Client: The target is an ABM domain-containing protein: MYVTELLSWQAKDKVTDQAMVLAVEAMLDDLRSLPGFLFQNLSKDSQDNWVEVYFWRTAEDAHQSNERMANKASLQQLMQLIKPESLKMEVMTPLQDSGFFLKNNISL

The starting antibody Fv, numbered sequentially along its heavy (HC) and light (LC) chains, is: VH: QVQLVQSGAEVKKPGASVKVSCKASGYTFTNSAMNWVRQATGQGLEWMGWMFINVDLPGYAQKFQGRVTMTRNTSISTAYMELSSLRSEDTAVYYCARQDVDDDSENGFALDVWGQGTTVTVSS VL: QSVLTQPPSVSAAPGQKVTISCSGSSSNIRYFYVYWYQQLPGTAPKLLIYSNNKRPSGIPDRFSGSKSGTSATLGITGLQTGDEADYYCGTLDIQESLGMVFGGGTKLTVL

Predicted structure:
């Protein structure tokens, strides 16, 4: 069963939305190369929190990605834009979905 | 073999700074992050920060932000940790420790090689 | 205090088995790998277990690691007097901006 990984954070003072988007985009090549990567997006909520959603094939893939990305310069540069202690992470098992991966012939 | 050799013991007065060096040998220095960990007498390990050598990118533990500076000189395979505004509570053994950041490594954030430690004593 | 909680001491007789616990949270152990370090008296720490349960070359298989939920465990079987040391768990912590945090350490006495 695939898993959902949710991250949220607050930007440091004077960090623009464009700078945050570019920093997150700079991780995409590293992310796409990781075992089990399925999906990523970045949004802002109504309280100016940044929110990032991932889908991974397995919980182990998600856990391994945490260690692998933390060693990447792309993530370390992103971390310099984020207020310390604001970062939150949760990995969840889906209880229901719309069948997107099956309907698009994405093997899980 | 892989070695980390640190500079010698230091005695400092409160308010001074100390700079500890850590010379690496036996591996590709730029394929690593150098971590700094301290330990007061009879106390546990306390992570101070890291330096990603290839990209010259330090990261500091929040407790030390503003007082610590980590640098490196790749031409002599040496990492440095400087702690300023010293207090008696900074009396400790300071270790450097290697983190292998090779893409193929399954070690993650393992600190797999440690220096011998540098004793820093802060007293008036 | 330490973000990761370890018992301050454990003891057992030579030849016996001991376990050392490391209790964390969803900001660390739940989502990140656990590492264990051995510190013999008067020496620098030494990597004992990495990535939850893997042993570096030269570490005998009587040392083992495991992780469940927000807790990790170091197991040592066939205890020897040379195993008397302090043992530390470590992991990444999201509240430390993905930096390393250590447990408070566990002193193992072999009686």
């Amino acid at each position: 069963m695939y898993v959902t990984e949710l991250l949220s954070w607050q930007a440091k003072d004077k960090v623009t939305d464009q700078a945050m988007v570019l920093a997150v985009e700079a991780m995409l090549d590293d992310l796409r190369s990781l075992p089990g990567f399925l999906f990523q997006n970045l949004s802002k909520d109504s309280q100016d929190n940044w929110v990032e959603v991932y889908f991974w094939r397995t919980a182990e893939d998600a856990h391994q990605s945490n260690e692998r990305m933390a060693n990447k310069a792309s993530l370390q540069q992103l971390m310099q834009l984020i207020k310390p202690e604001s970062l939150k992470m949760e990995v969840m098992t889906p209880l229901q979905d719309s069948g997107f991966f099956l309907k698009n012939n994405i093997s899980l | 073999q892989v070695q980390l050799v640190q500079s010698g013991a230091e005695v400092k007065k409160p308010g001074a700074s100390v700079k500890v060096s850590c010379k690496a040998s036996g591996y590709t220095f730029t394929n690593s992050a150098m971590n700094w960990v301290r330990q007061a007498t009879g106390q546990g390990l306390e992570w101070m920060g890291w330096m990603f050598i290839n990209v010259d990118l330090p990261g500091y533990a929040q407790k030390f932000q503003g007082r610590v500076t980590m640098t490196r000189n790749t031409s002599i395979s040496t990492a440095y940790m400087e702690l300023s505004s010293l207090r008696s509570e900074d009396t400790a053994v300071y270790y450097c420790a290697r983190q292998d950041v090779d893409d193929d490594s399954e070690n993650g954030f393992a600190l797999d090689v440690w220096g011998q430690g540098t004793t820093v004593t802060v007293s008036s | 205090q330490s973000v990761l909680t370890q018992p301050p001491s454990v003891s057992a007789a030579p030849g016996q088995k001991v376990t050392i616990s490391c209790s964390g949270s969803s900001s660390n152990i739940r989502y990140f790998y656990v590492y264990w370090y051995q510190q013999l008296p008067g020496t620098a720490p030494k990597l004992l277990i990495y990535s939850n349960n893997k042993r570096p070359s030269g570490i005998p298989d009587r040392f083992s690691g495991s992780k469940s939920g927000t807790s990790a465990t170091l197991g040592i079987t066939g205890l020897q007097t040379g195993d008397e040391a302090d043992y530390y768990c470590g992991t990444l912590d999201i509240q430390e901006s993905l930096g390393m945090v250590f447990g408070g350490g566990t002193k193992l006495t072999v009686l």

Consultant: The complexes are modelled, so every structure and binding outcome is a prediction rather than a measurement.

Client: LC Phe32 rests against target Asn66 and Met89. Is this binder improved by threonine in its place?

Consultant: It appears not; predicted binding worsens sharply. The mutant has no reliable placement on the target, so its contacts are unknown. A small, polar threonine probably cannot replace the ring's broad packing surface.

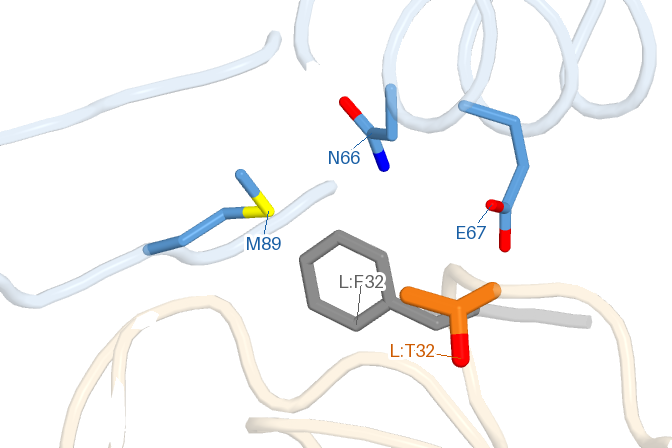
Threonine (orange) in place of LC Phe32 (gray), overlaid on the earlier design's pose, with target Asn66, Glu67 and Met89 (blue). Throughout, dashed lines are the polar contacts of just the one model drawn; only those that persist from model to model count as bonds in the text.

Client: LC Tyr35 hydrogen-bonds to target Glu67. Predict how asparagine in its place affects complex formation.

Consultant: Complex formation is predicted to be strongly disfavoured, so the starting Fv remains the working design. No trustworthy bound arrangement emerges. Asparagine may be too short to fill the space tyrosine leaves.

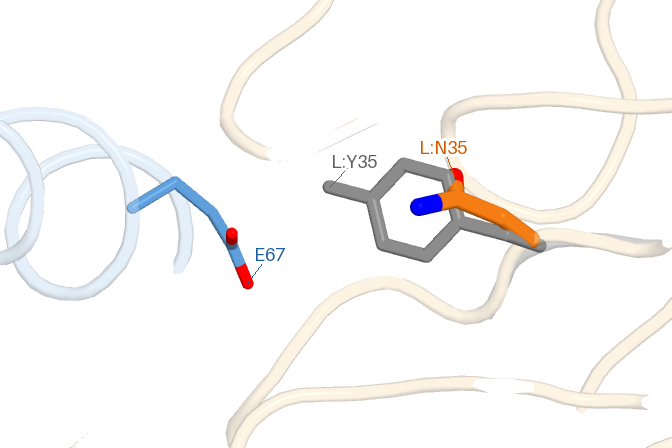
Asparagine in place of LC Tyr35, with target Glu67.

Client: LC Ser97, in CDR-L3, only grazes target Met79 and Pro84. How would you describe the impact of leucine there on binding?

Consultant: Positive, by prediction, and this mutant becomes the working design. Leucine nestles against target Met79, Ile82, Pro84 and Leu87, while the HC Pro58 backbone gains a hydrogen bond to target Gln80. The likely benefit is burial of a hydrophobic patch that serine hardly reaches.

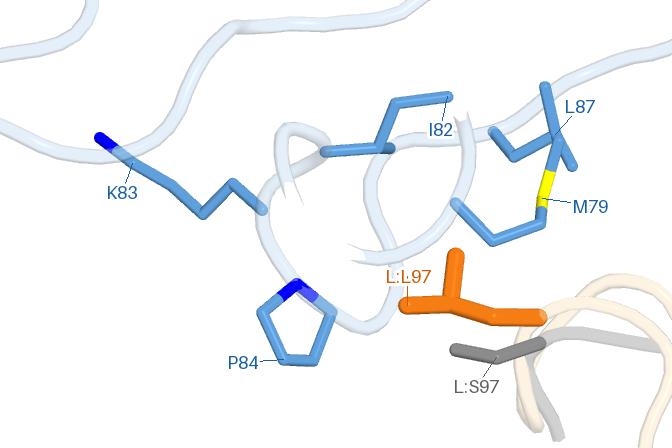
Leucine in place of LC Ser97, with target Met79, Ile82, Pro84 and Leu87.

Client: Back to LC Tyr35 and its hydrogen bond with target Glu67. Is the binder improved by glutamine there?

Consultant: It appears not; predicted binding hardly changes, and tyrosine stays. Glutamine makes no lasting contact with the target, so that hydrogen bond seems dispensable. Its extra length over asparagine may preserve local packing, though the contacts do not explain the difference.

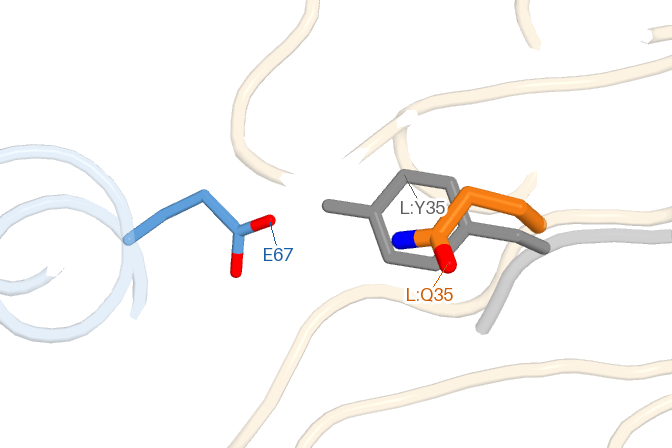
Glutamine in place of LC Tyr35, with target Glu67.

Client: HC Leu57, in CDR-H2, leans on target Gln76. What do you predict for complex formation with tyrosine in its place?

Consultant: It is predicted to be disfavoured. Tyrosine spreads across target Gln76, Gln77 and Gln80, and LC Gln95 gains a hydrogen bond to the backbone of target Leu87. These added contacts do not account for the decline; perhaps the rigid ring fits the helix less comfortably.

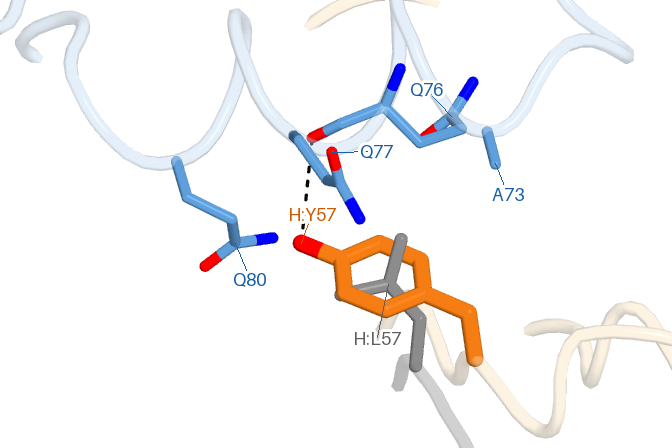
Tyrosine in place of HC Leu57, with target Ala73, Gln76, Gln77 and Gln80.

Client: LC Ile94 lies along target Leu87, Lys88 and Met89. What impact does leucine in its place have?

Consultant: A positive one is expected, and the substitution joins the working design. Leucine touches the same residues, so the contacts offer no clear reason. Moving the branch farther from the backbone may let the side chain settle better where this target strand begins.

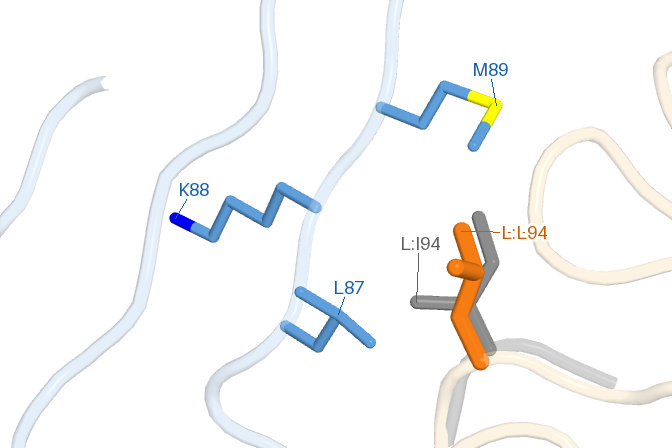
Leucine in place of LC Ile94, with target Leu87, Lys88 and Met89.

Client: HC Phe109, in CDR-H3, contacts target Ala70 and Asn71. Does proline in its place improve the binder?

Consultant: It appears so, by a large predicted margin, and the working design takes it on. Proline sits against target Glu67 and Ala70. Hydrogen bonds appear from HC Trp50 to target Gln76 and from the HC Asp100 backbone to target Asn71. HC Gln62 also reaches target Glu85, while HC Leu57 leaves target Ala73. The compact, constrained ring plausibly shapes the loop so that the heavy chain seats better.

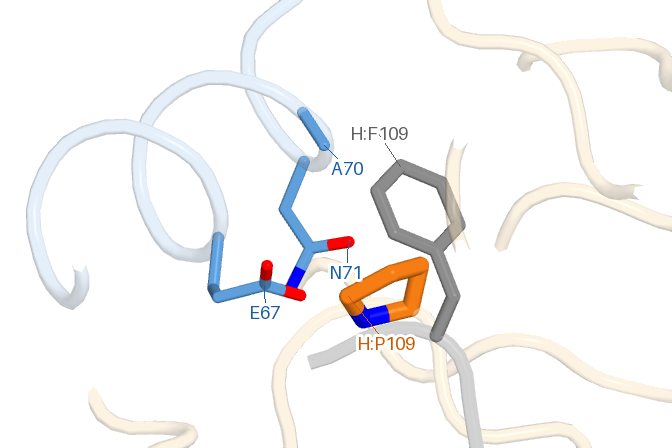
Proline in place of HC Phe109, with target Glu67, Ala70 and Asn71.

Client: HC Glu106 just brushes target Arg68. Predict the effect of alanine in its place.

Consultant: It is predicted to leave complex formation essentially unaffected, so glutamate stays. Alanine only skims target Gln64 and Arg68. This position seems peripheral, and an opposite charge nearby need not make a useful salt bridge.

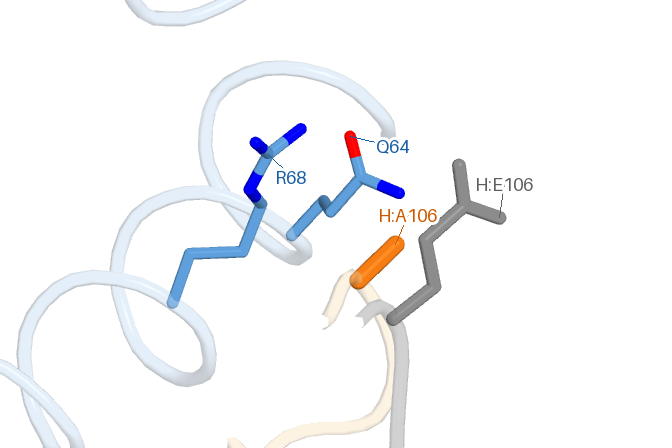
Alanine in place of HC Glu106, with target Gln64 and Arg68.

Client: LC Leu92 makes only glancing contact with target Asn66, Glu67 and Ala70. How would you describe the impact of lysine there?

Consultant: Negative, according to the prediction. Lysine presses on target Ala70 but forms no salt bridge with Glu67. The HC Gly108 backbone loses its hydrogen bond to target Asn71, HC Gln62 parts from target Glu85, and LC Leu98 from target Leu87. The long, charged side chain may disturb the surrounding loops.

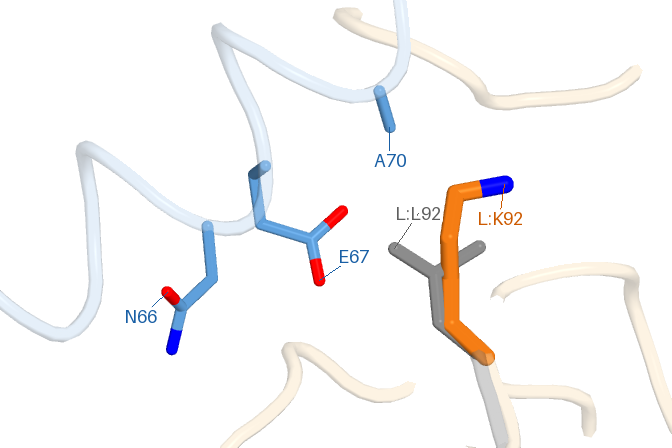
Lysine in place of LC Leu92, with target Asn66, Glu67 and Ala70.

Client: Is the binder improved by tyrosine in place of that same lightly touching LC Leu92?

Consultant: It appears not; modelled binding worsens, and leucine stays. Tyrosine also meets target Ala70, and the same HC Gly108 and HC Gln62 contacts disappear. Since two chemically different residues behave alike, limited room is a likelier cause than charge alone.

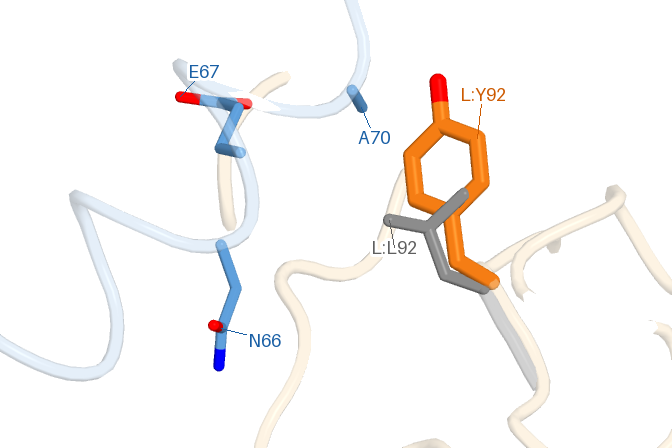
Tyrosine in place of LC Leu92, with target Asn66, Glu67 and Ala70.

Client: HC Val101 sits against target Asn71. How should tyrosine in its place affect complex formation?

Consultant: Complex formation is predicted to be disfavoured. Tyrosine still touches target Asn71, and the HC Ser105 backbone gains a hydrogen bond to target Arg68. That leaves the setback unexplained, although CDR-H3 may accommodate a small, branched residue more easily.

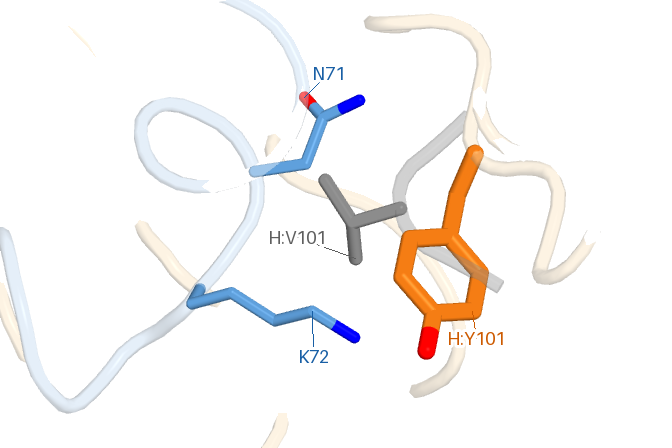
Tyrosine in place of HC Val101, with target Asn71 and Lys72.

Client: HC Pro109 rests on target Glu67 and Ala70. What is the impact of glutamate in its place?

Consultant: Strongly negative, the prediction says. Glutamate keeps those neighbours but brings its negative charge close to target Glu67. The HC Asp100 backbone bond to target Asn71 goes, as do the contacts of HC Gln62 with target Glu85 and LC Leu98 with target Leu87. Repulsion probably compounds the loss of proline's constraint.

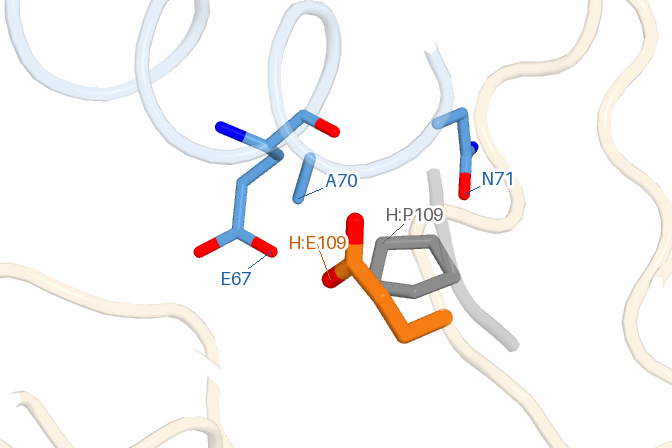
Glutamate in place of HC Pro109, with target Glu67, Ala70 and Asn71.

Client: LC Leu97 covers target Met79, Ile82, Pro84 and Leu87. Is isoleucine there an improvement?

Consultant: It appears not; computed binding weakens. Of that patch, isoleucine retains only Pro84. HC Trp50 also loses its hydrogen bond to target Gln76, and LC Leu98 its contact with target Leu87. Hydrophobicity alone seems insufficient: leucine's shape probably supplies the reach.

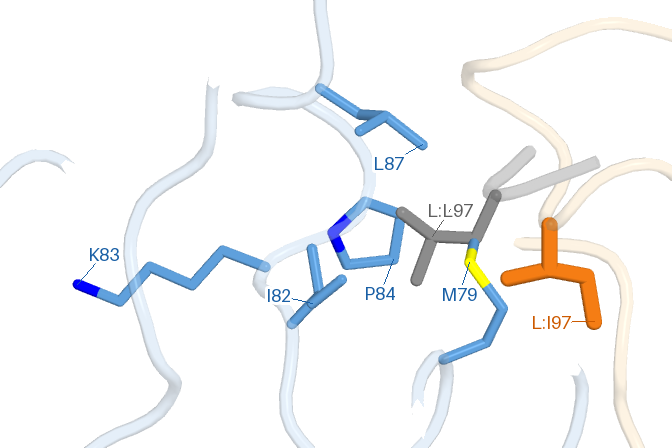
Isoleucine in place of LC Leu97, with target Met79, Ile82, Pro84 and Leu87.

Client: LC Leu94 contacts target Leu87, Lys88 and Met89. Predict the outcome with valine in its place.

Consultant: Complex formation is predicted to be about the same, and the working design keeps leucine. Valine holds only target Leu87, and HC Gln62 slips off target Glu85. The contacts do not explain why this costs so little, but they suggest that coverage alone does not decide the ranking here.

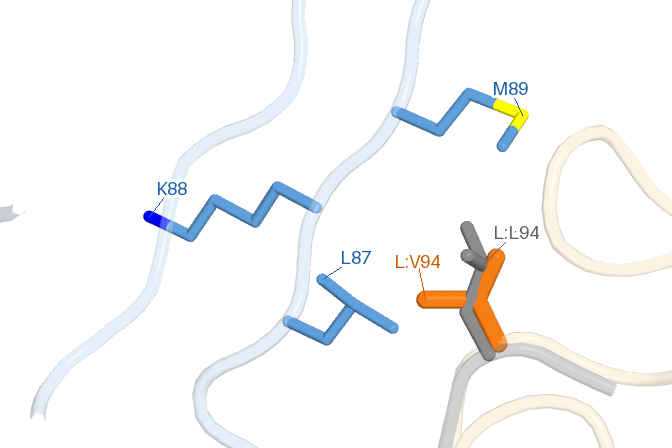
Valine in place of LC Leu94, with target Leu87, Lys88 and Met89.

Client: LC Tyr31 lies across target Met89, Glu90 and Val91. Its hydroxyl hydrogen-bonds to the Val91 backbone, and its own backbone to target Asn66. How would you describe the impact of phenylalanine there?

Consultant: Negligible, going by the prediction, so tyrosine stays. Only the hydroxyl's bond is lost. The ring's packing and the backbone bond probably do most of the work.

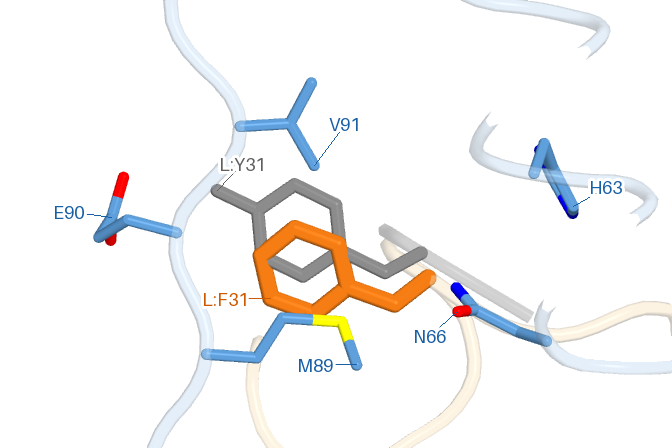
Phenylalanine in place of LC Tyr31, with target Asn66, Met89, Glu90 and Val91.

Client: Which design ranks best overall?

Consultant: The one with leucine in place of both LC Ser97 and LC Ile94, and proline in place of HC Phe109. It is predicted to bind far better than the start, with a confidently modelled interface.

Its sequence is: VH: QVQLVQSGAEVKKPGASVKVSCKASGYTFTNSAMNWVRQATGQGLEWMGWMFINVDLPGYAQKFQGRVTMTRNTSISTAYMELSSLRSEDTAVYYCARQDVDDDSENGPALDVWGQGTTVTVSS VL: QSVLTQPPSVSAAPGQKVTISCSGSSSNIRYFYVYWYQQLPGTAPKLLIYSNNKRPSGIPDRFSGSKSGTSATLGITGLQTGDEADYYCGTLDLQELLGMVFGGGTKLTVL

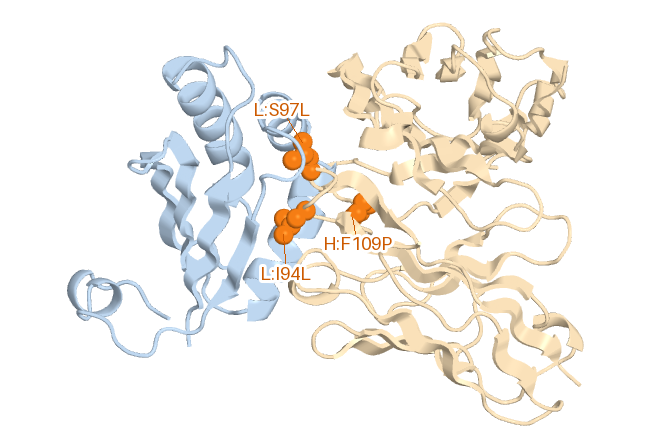
The whole final complex, with the target pale blue, the binder pale orange and side chains that differ from the start as orange spheres.

Client: What does this target want from a binder?

Consultant: The predictions favour proline at HC 109, against the target helix carrying Glu67 and Ala70, and leucine at LC 97, on the hydrophobic patch around target Ile82. Along the target strand containing Met89, they favour aromatic rings at LC 31 and LC 32, with leucine or valine at LC 94. The modelled heavy chain adds hydrogen bonds to target Asn71, Gln76 and Gln80, and a salt bridge from HC Asp103 to target Lys72, though no mutant isolates their worth.

They tolerate alanine at HC 106 and glutamine at LC 35. They weigh most heavily against glutamate at HC 109, threonine at LC 32 and asparagine at LC 35. They also disfavour isoleucine at LC 97, lysine or tyrosine at LC 92, and tyrosine at HC 57 or HC 101, where smaller aliphatic side chains fare better.